# Mutating a minibinder against a Cytophagales GRAM domain-containing protein

The target is a GRAM domain-containing protein from Cytophagales, or possibly one domain of it.

Target sequence: MAFQLPKNEILQGKWTFHYLSPTKNKYNGILYLTKKNLYFEGNFQIENLSVSAIEGGFVIPLDEINAVAPLRVMFIFNQLHIQMKDKEVHIFDRGVLPVGGVMKKIEEYRRK

Starting binder: MSKETRKALKEIVIFRLELLFYQRRQLSEYLYNIKNKKDFRENFSDDEIKEIYEEREEAEKKIKFYKEILKAL

This is the structural model for those sequences.
């Protein structure tokens, strides 16, 4: 299991996050940033007890992002919320670690 | 303010203090590892490290604030 960026894209940042799916499942993984895209590569778990973690992932093109915002939950935890132009929202939880630096990096390339 | 309301407020303040103590402890552990483990340090930019220090400072201010509230209840 080795995530590889497309050869024409250069890594600008990577961070460990938990992705919160629309069905409210939590997936540990790595968020990768390039000048064009965010890639999330995570281990998705199926509810069946005998099934090992299944790798899943998706891409968020930066030019499809409408807004990026921090949200504090449960008084002390930090989430990164990414709203798409089609109104879908992706939620990335970073625990007690702040997300301002991540957001700044994303905004640096999203607006260019 | 009723005795029941005062008791409920104390419980809320104590719960928030417990969360803040956890936050301060976890942020301090990250900062300790950043200072003492090169492989761990490489996962954070200078700006992120500054952010972690700022987050811990805010947690400390909130701890002082809620402790003062608790003394008044």
């Amino acid at each position: 299991m080795a995530f590889q960026l497309p050869k024409n894209e250069i890594l600008q940042g990577k961070w460990t996050f938990h992705y919160l799916s629309p069905t409210k499942n939590k997936y540990n993984g790595i968020l990768y940033l390039t000048k064009k895209n965010l890639y999330f590569e995570g281990n998705f778990q199926i509810e069946n007890l005998s099934v090992s973690a299944i790798e899943g992932g998706f891409v968020i093109p930066l030019d499809e992002i409408n807004a990026v915002a921090p949200l504090r939950v449960m008084f002390i935890f930090n989430q990164l919320h990414i709203q798409m132009k089609d109104k879908e929202v992706h939620i990335f939880d970073r625990g007690v670690l702040p997300v301002g630096g991540v957001m700044k990096k994303i905004e640096e390339y999203r607006r260019k | 303010m009723s005795k029941e309301t005062r008791k409920a407020l104390k419980e809320i303040v104590i719960f928030r203090l417990e969360l803040l103590f956890y936050q301060r402890r976890q942020l301090s552990e990250y900062l300790y590892n950043i200072k003492n483990k090169k492989d761990f340090r490489e996962n954070f930019s200078d700006d992120e490290i500054k952010e972690i220090y700022e987050e811990r400072e805010e947690a400390e201010k909130k701890i002082k604030f809620y402790k003062e509230i608790l003394k008044a209840l």

All structures here, and all judgments of whether a mutation strengthens, weakens or preserves binding, are computed rather than measured.

## Helix 3 and the target's Pro98 loop

Predicted summary for Gln23Val/Glu51Phe in the starting binder: a large setback. Glu51, on binder helix 3, lies against target Pro98 and hydrogen bonds to the backbone of target Gly100 and Gly101. Phenylalanine covers the same spot but cannot make those bonds. On helix 1, Val23 keeps the contact with target Ile76, though binder Tyr22, Gln26 and Tyr30 lose packing. The missing hydrogen bonds are a plausible cause, but either mutation could contribute.

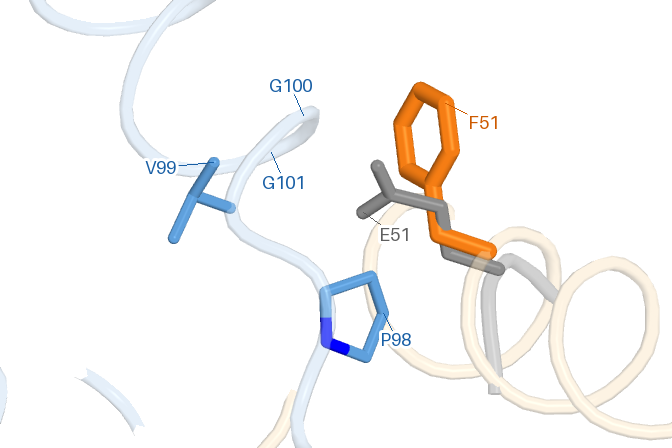
Glu51Phe beside target Pro98, Gly100 and Gly101, with the old side chain gray, the new one orange and the target's residues blue. Each close-up shows one of several predicted models, with close polar atoms joined by dashes; a bond that most other predictions lack is treated as absent in the text.

Tyr22Phe/Glu51Gln seems to diminish predicted affinity. Binder residue 22 rests on target Ile76 and Phe77 with or without its hydroxyl. Gln51 still touches target Pro98 but gives up the backbone hydrogen bonds, and binder Glu55 loses its bond to target Asn78. Glutamine is nearly the shape of glutamate, which suggests that the charged carboxylate, a stronger hydrogen bond acceptor, matters here.

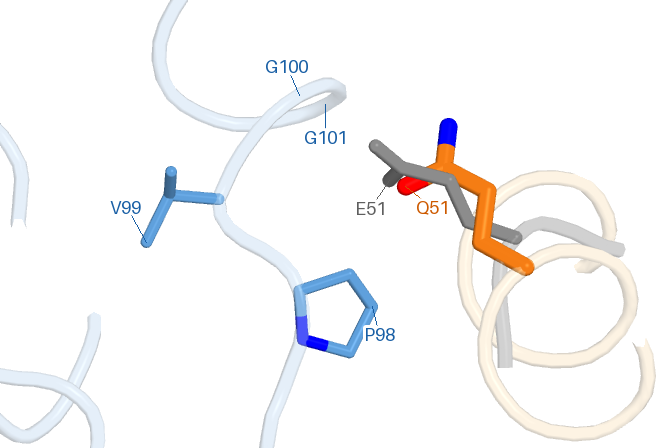
Glu51Gln next to the target stretch from Pro98 to Gly101.

Within the binder, the Leu20Ser/Ile52Asn change sharply decreases its predicted affinity for the target. Leu20 on helix 1 normally meets target Phe75, while Ile52 on helix 3 sits against target Leu97 and Pro98. The mutant cannot be placed reliably on the target, so there are no new contacts to read. Putting polar side chains on both hydrophobic patches at once probably removes too much of the support.

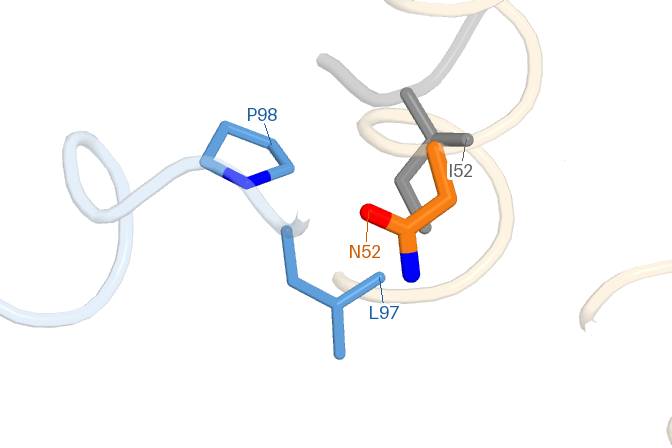
Ile52Asn with target Leu97 and Pro98.

## Helix 1 and the charged contacts

Predicted summary for Glu4Ile/Phe15Met: a neutral change. Both positions are on binder helix 1, and neither touches the target consistently before or after mutation, which probably explains the lack of effect. The starting sequence remains the best design so far.

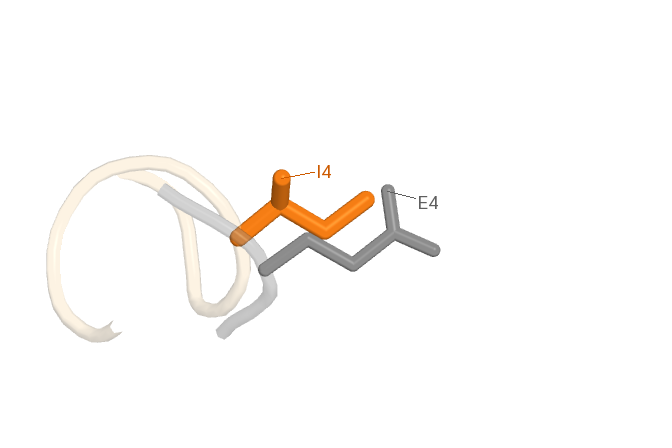
Glu4Ile, with no target residue near enough to be drawn.

Gln23Lys/Ser45Met seems to enhance affinity in the predictions. Lys23 keeps the contact with target Ile76 and also reaches Val96. In a binder loop, Met45 meets target Gly101, where serine had no steady partner. Binder Glu58 gains a salt bridge to target Arg72 and binder Glu55 settles against target Pro98, while some helix 1 packing is lost.

The longer side chains may add enough hydrophobic contact to offset placing Lys23 near the target's similarly charged Arg72, though their contributions cannot be separated. Both mutations are carried forward.

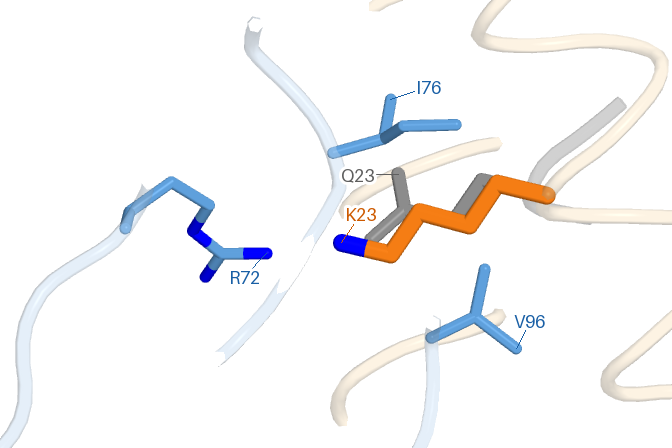
Gln23Lys among target Arg72, Ile76 and Val96.

Within this updated binder, Phe44Tyr/Glu55Asn greatly decreases the computed affinity. Asn55 still touches target Pro98, but a neutral amide cannot replace the salt bridge from Glu55 to target Arg72, and the bridge from binder Glu58 goes too. In the binder loop, Phe44 lies against target Leu97, whereas tyrosine only grazes that residue and Arg94. Lost charge pairing and looser packing could both be responsible.

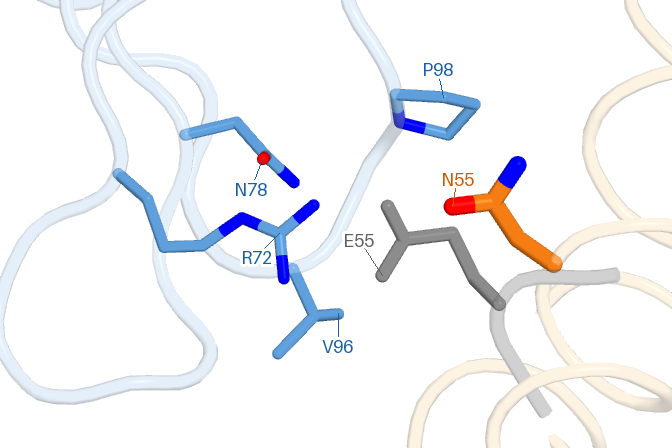
Glu55Asn with target Arg72, Asn78 and Pro98.

Predicted summary for Leu27Ile/Glu48Gln: a setback. Either side chain at binder position 27 contacts target Val96. On helix 3, Gln48 trades the salt bridge with target Arg94 for packing on target Trp15 and a hydrogen bond to the backbone of target Lys14. Binder Phe44 also leaves target Leu97. Even a new salt bridge from binder Asp47 to target Lys105 apparently does not make up the difference.

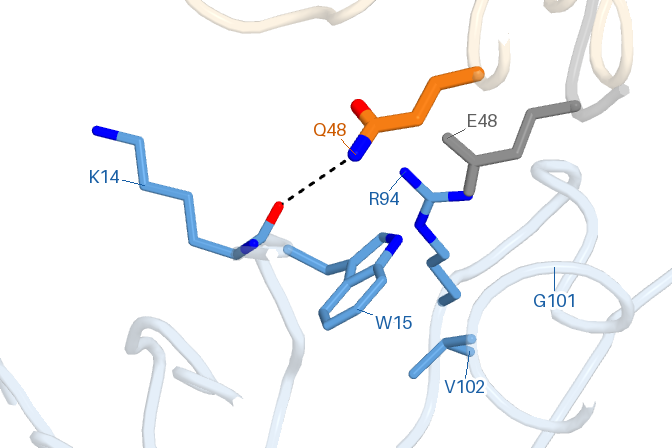
Glu48Gln near target Lys14, Trp15 and Arg94.

## The target's Phe75 and Val96–Pro98 loops

Leu19Tyr/Glu55Asp seems to diminish modelled affinity severely. Binder Leu19 ordinarily fits against target Phe75 and Ile76, and Glu55 pairs with target Arg72. No dependable bound arrangement emerges for the mutant, so any explanation is tentative. Tyrosine may be too bulky for the site, and aspartate, although still negative, may be too short to reach the arginine.

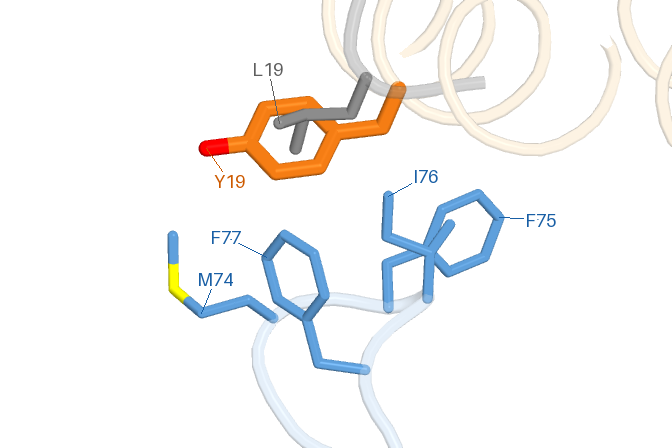
Leu19Tyr alongside target Met74, Phe75, Ile76 and Phe77.

Within binder helix 1, the Leu19Arg/Leu20Ile change strongly decreases the expected affinity. Arg19 keeps the contacts with target Phe75 and Ile76 and adds packing and a backbone hydrogen bond at target Met74. Ile20 still meets target Phe75. Only the bridge from binder Glu58 to target Arg72 disappears, so the contacts do not readily explain so large a drop. One possibility is the cost of partly burying a charge in a hydrophobic patch.

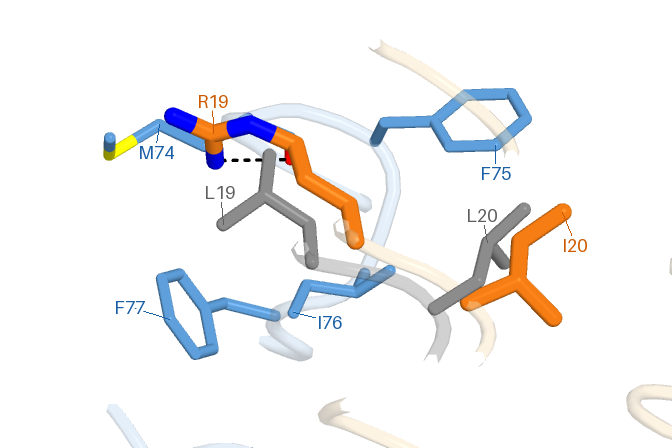
Leu19Arg/Leu20Ile by the target segment from Met74 to Phe77.

Predicted summary for Glu51Leu/Glu55Ser: a major setback. Leu51 only brushes target Pro98 and Gly101, without the backbone hydrogen bonds that glutamate makes. Ser55 stays on target Pro98, but target Arg72 loses its salt bridges to binder positions 55 and 58. As in the earlier designs, this face of helix 3 appears to depend on its carboxylates.

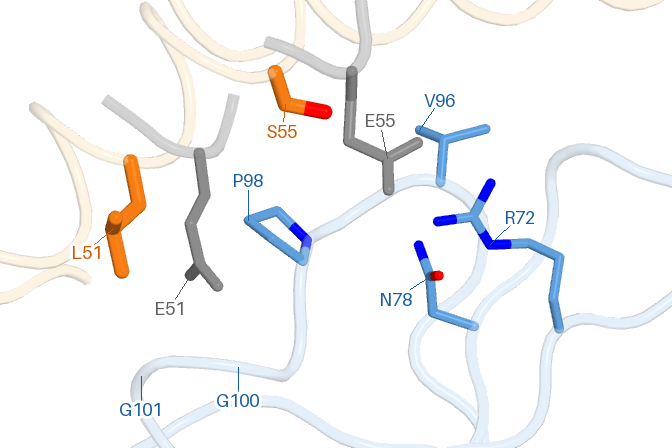
Glu51Leu/Glu55Ser with target Arg72, Asn78, Pro98, Gly100 and Gly101.

Arg16Tyr/Tyr66Lys seems to diminish predicted affinity by a wide margin. In the best design so far, target Phe75 is held by binder Arg16, Leu19 and Leu20 from helix 1 and Tyr66 from helix 3. Tyr16 preserves its share of that contact, but Lys66 finds no steady partner and Leu20 comes away from the ring. The likely problem is that the pocket around the target's phenylalanine opens up.

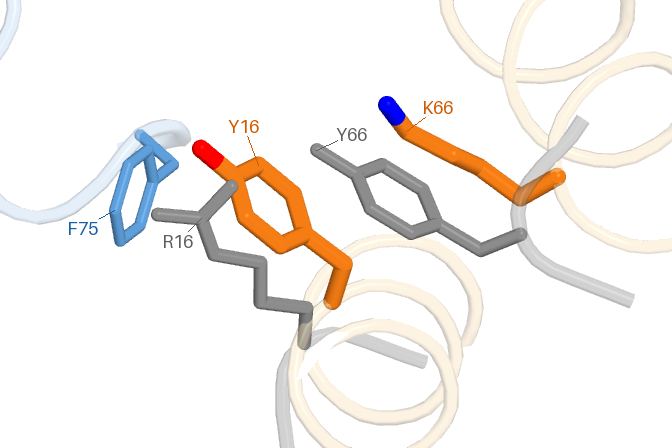
Arg16Tyr/Tyr66Lys around target Phe75.

Within the binder, the Gln26Lys/Leu27Phe change greatly decreases its computed affinity. Position 26 on helix 1 hardly reaches target Val96 in either form, while Phe27 keeps that contact and extends to target Leu97. Over on helix 3, however, Glu51 loses its hold on target Gly100 and Ile52 leaves target Pro98. The larger ring may gain its contact at the expense of how the neighbouring helix sits.

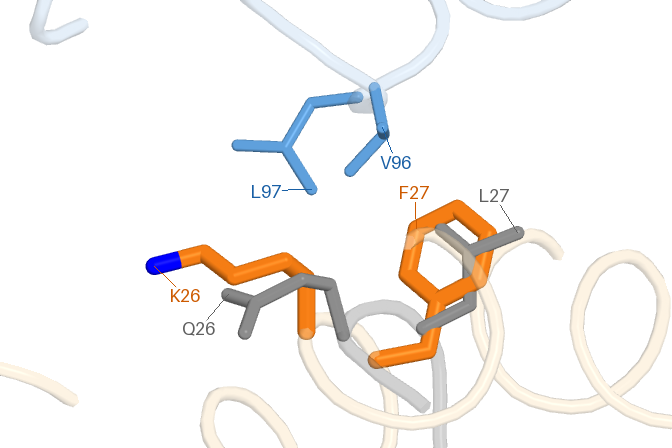
Gln26Lys/Leu27Phe beside target Val96 and Leu97.

Predicted summary for Leu19Met/Tyr66Ile: a setback. Met19 stays on target Ile76 but shifts from target Phe75 to Met74. Binder Ile66 and Leu20 also lack steady contact with Phe75. Binder Phe15 now touches that ring and Tyr22 regains target Phe77, apparently without compensating. Both replacements are hydrophobic, so shape and reach seem to matter in this pocket as well.

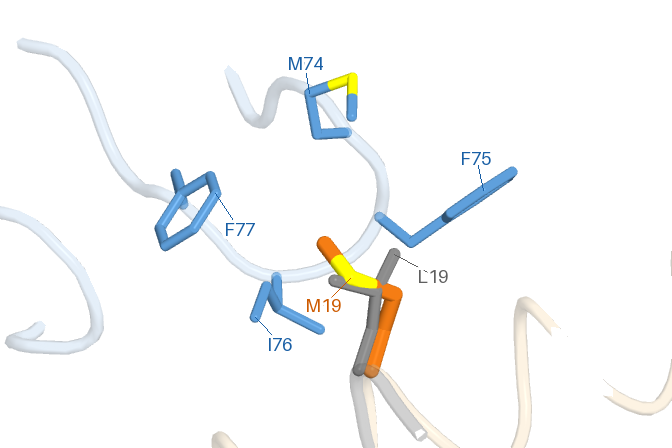
Leu19Met with target Met74, Phe75, Ile76 and Phe77.

## Around target Trp15, Arg94 and Ile76

Lys23Gly/Glu48Leu seems to diminish modelled affinity steeply. With no side chain, Gly23 scarcely contacts target Ile76 and Val96, and glycine also tends to destabilize a helix. Leu48 remains at the edge of target Arg94 but cannot form a salt bridge, and the link from binder Glu58 to target Arg72 is lost too. Either mutation could account for the decline.

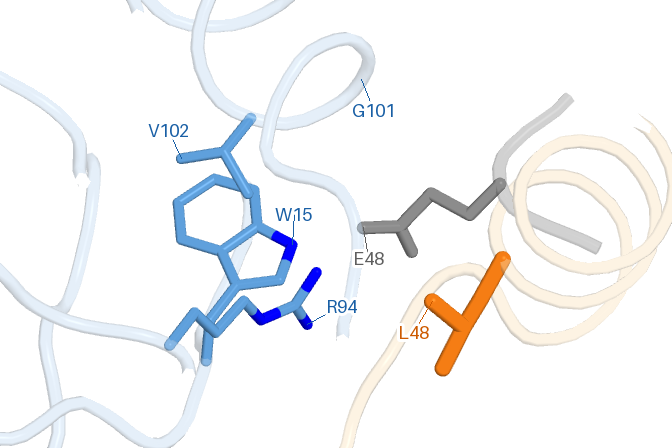
Glu48Leu near target Trp15, Arg94, Gly101 and Val102.

Within the binder, the Asn43Leu/Glu48Asp change increases its predicted affinity for the target. Asp48 retains the salt bridge with target Arg94 and also lies against target Trp15. On helix 2, Leu43 reaches target Thr16, where asparagine made no lasting contact. Binder Glu42 gains a backbone hydrogen bond to target Lys14, Met45 meets target Gly13, and Tyr22 returns to target Phe77, although binder Glu58 loses its salt bridge.

Together, the shorter acid and the new leucine may let helix 2 settle against this target strand. Both mutations join the best design so far.

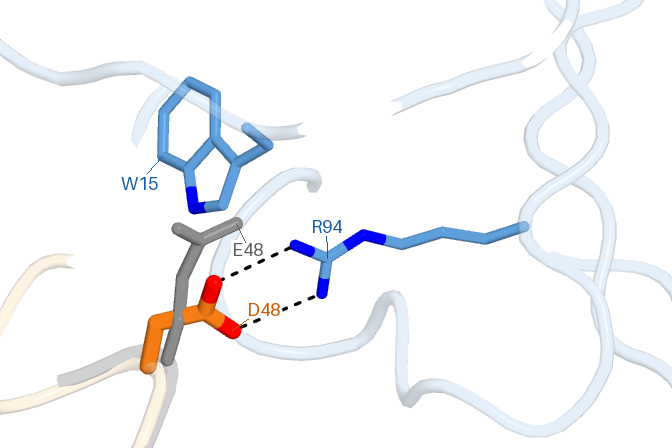
Glu48Asp with target Trp15 and Arg94, the old binder superimposed on the new pose.

Predicted summary for Leu20Ser/Glu42Asp: a setback. Ser20 no longer holds target Phe75, and Asp42 only skims target Lys14, without the backbone hydrogen bond. Binder Met45 takes over from Asp48 against target Trp15, and binder Glu55 loses its bond to target Asn78. Both designs containing Leu20Ser fare poorly, which suggests a need for hydrophobic bulk there, though neither tests it alone.

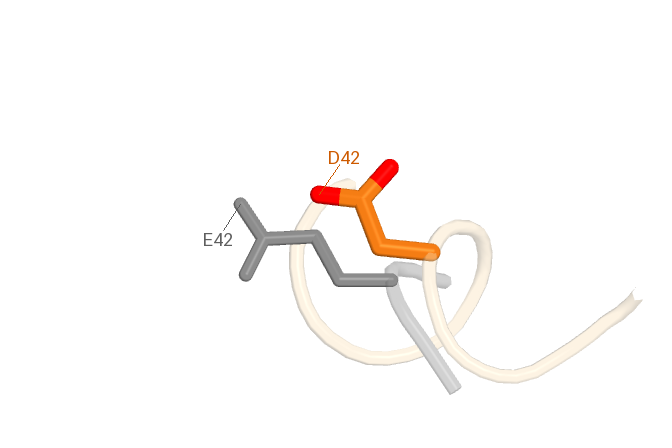
Glu42Asp, with no target residue within drawing distance.

Arg16Glu/Lys23Phe seems to diminish the computed affinity. Phe23 keeps the contacts with target Ile76 and Val96 and removes a positive charge near target Arg72, which looks attractive on paper. However, Glu16 loses the contact that arginine makes with target Phe75, binder Leu20 slips off the same ring, and binder Glu55 no longer bonds to target Asn78. These losses may outweigh any relief from charge repulsion.

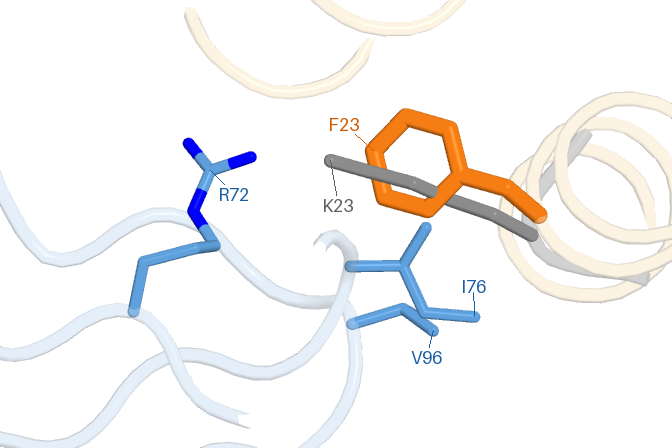
Lys23Phe among target Arg72, Ile76 and Val96.

## The interface as a whole

The best design overall carries Gln23Lys/Asn43Leu/Ser45Met/Glu48Asp. It is predicted to bind far better than the starting binder, and its interface is modelled with confidence.

Final binder: MSKETRKALKEIVIFRLELLFYKRRQLSEYLYNIKNKKDFRELFMDDDIKEIYEEREEAEKKIKFYKEILKAL

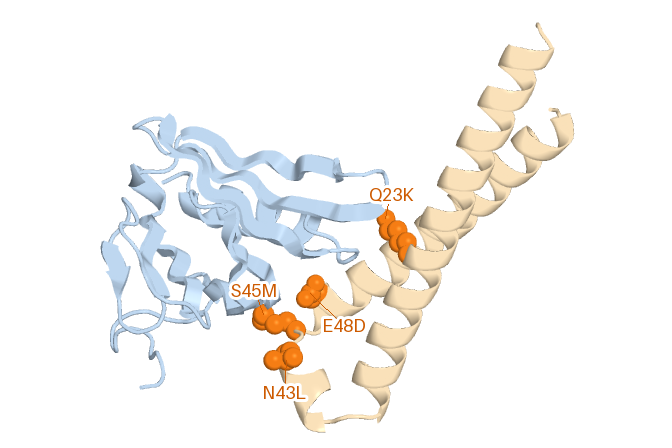
The final complex, with the target pale blue, the binder pale orange and the side chains that differ from the start as orange spheres.

The predictions favor a binder that grips the target's hydrophobic loops with closely fitting side chains. Binder Arg16, Leu19, Leu20 and Tyr66 surround target Phe75, while Tyr22 and Lys23 cover target Ile76. Binder Leu27, Tyr30, Phe44 and Ile52 line the target stretch from Val96 to Pro98. Hydrophobic residues at binder positions 43 and 45 extend the interface to the target strand from Gly13 to Thr16.

They also favor an acidic face on binder helix 3: aspartate or glutamate at 48 for target Arg94, glutamate at 51 for the target backbone around Gly101, and glutamate at 55 for target Arg72 and Asn78.

Since the mutations come in pairs, each single-position preference is an inference. With that caveat, the predictions argue against neutralizing those acids, putting small or polar residues at binder positions 20 and 52, placing bulkier ones at 19 and 27, or giving up the aromatic ring at 66.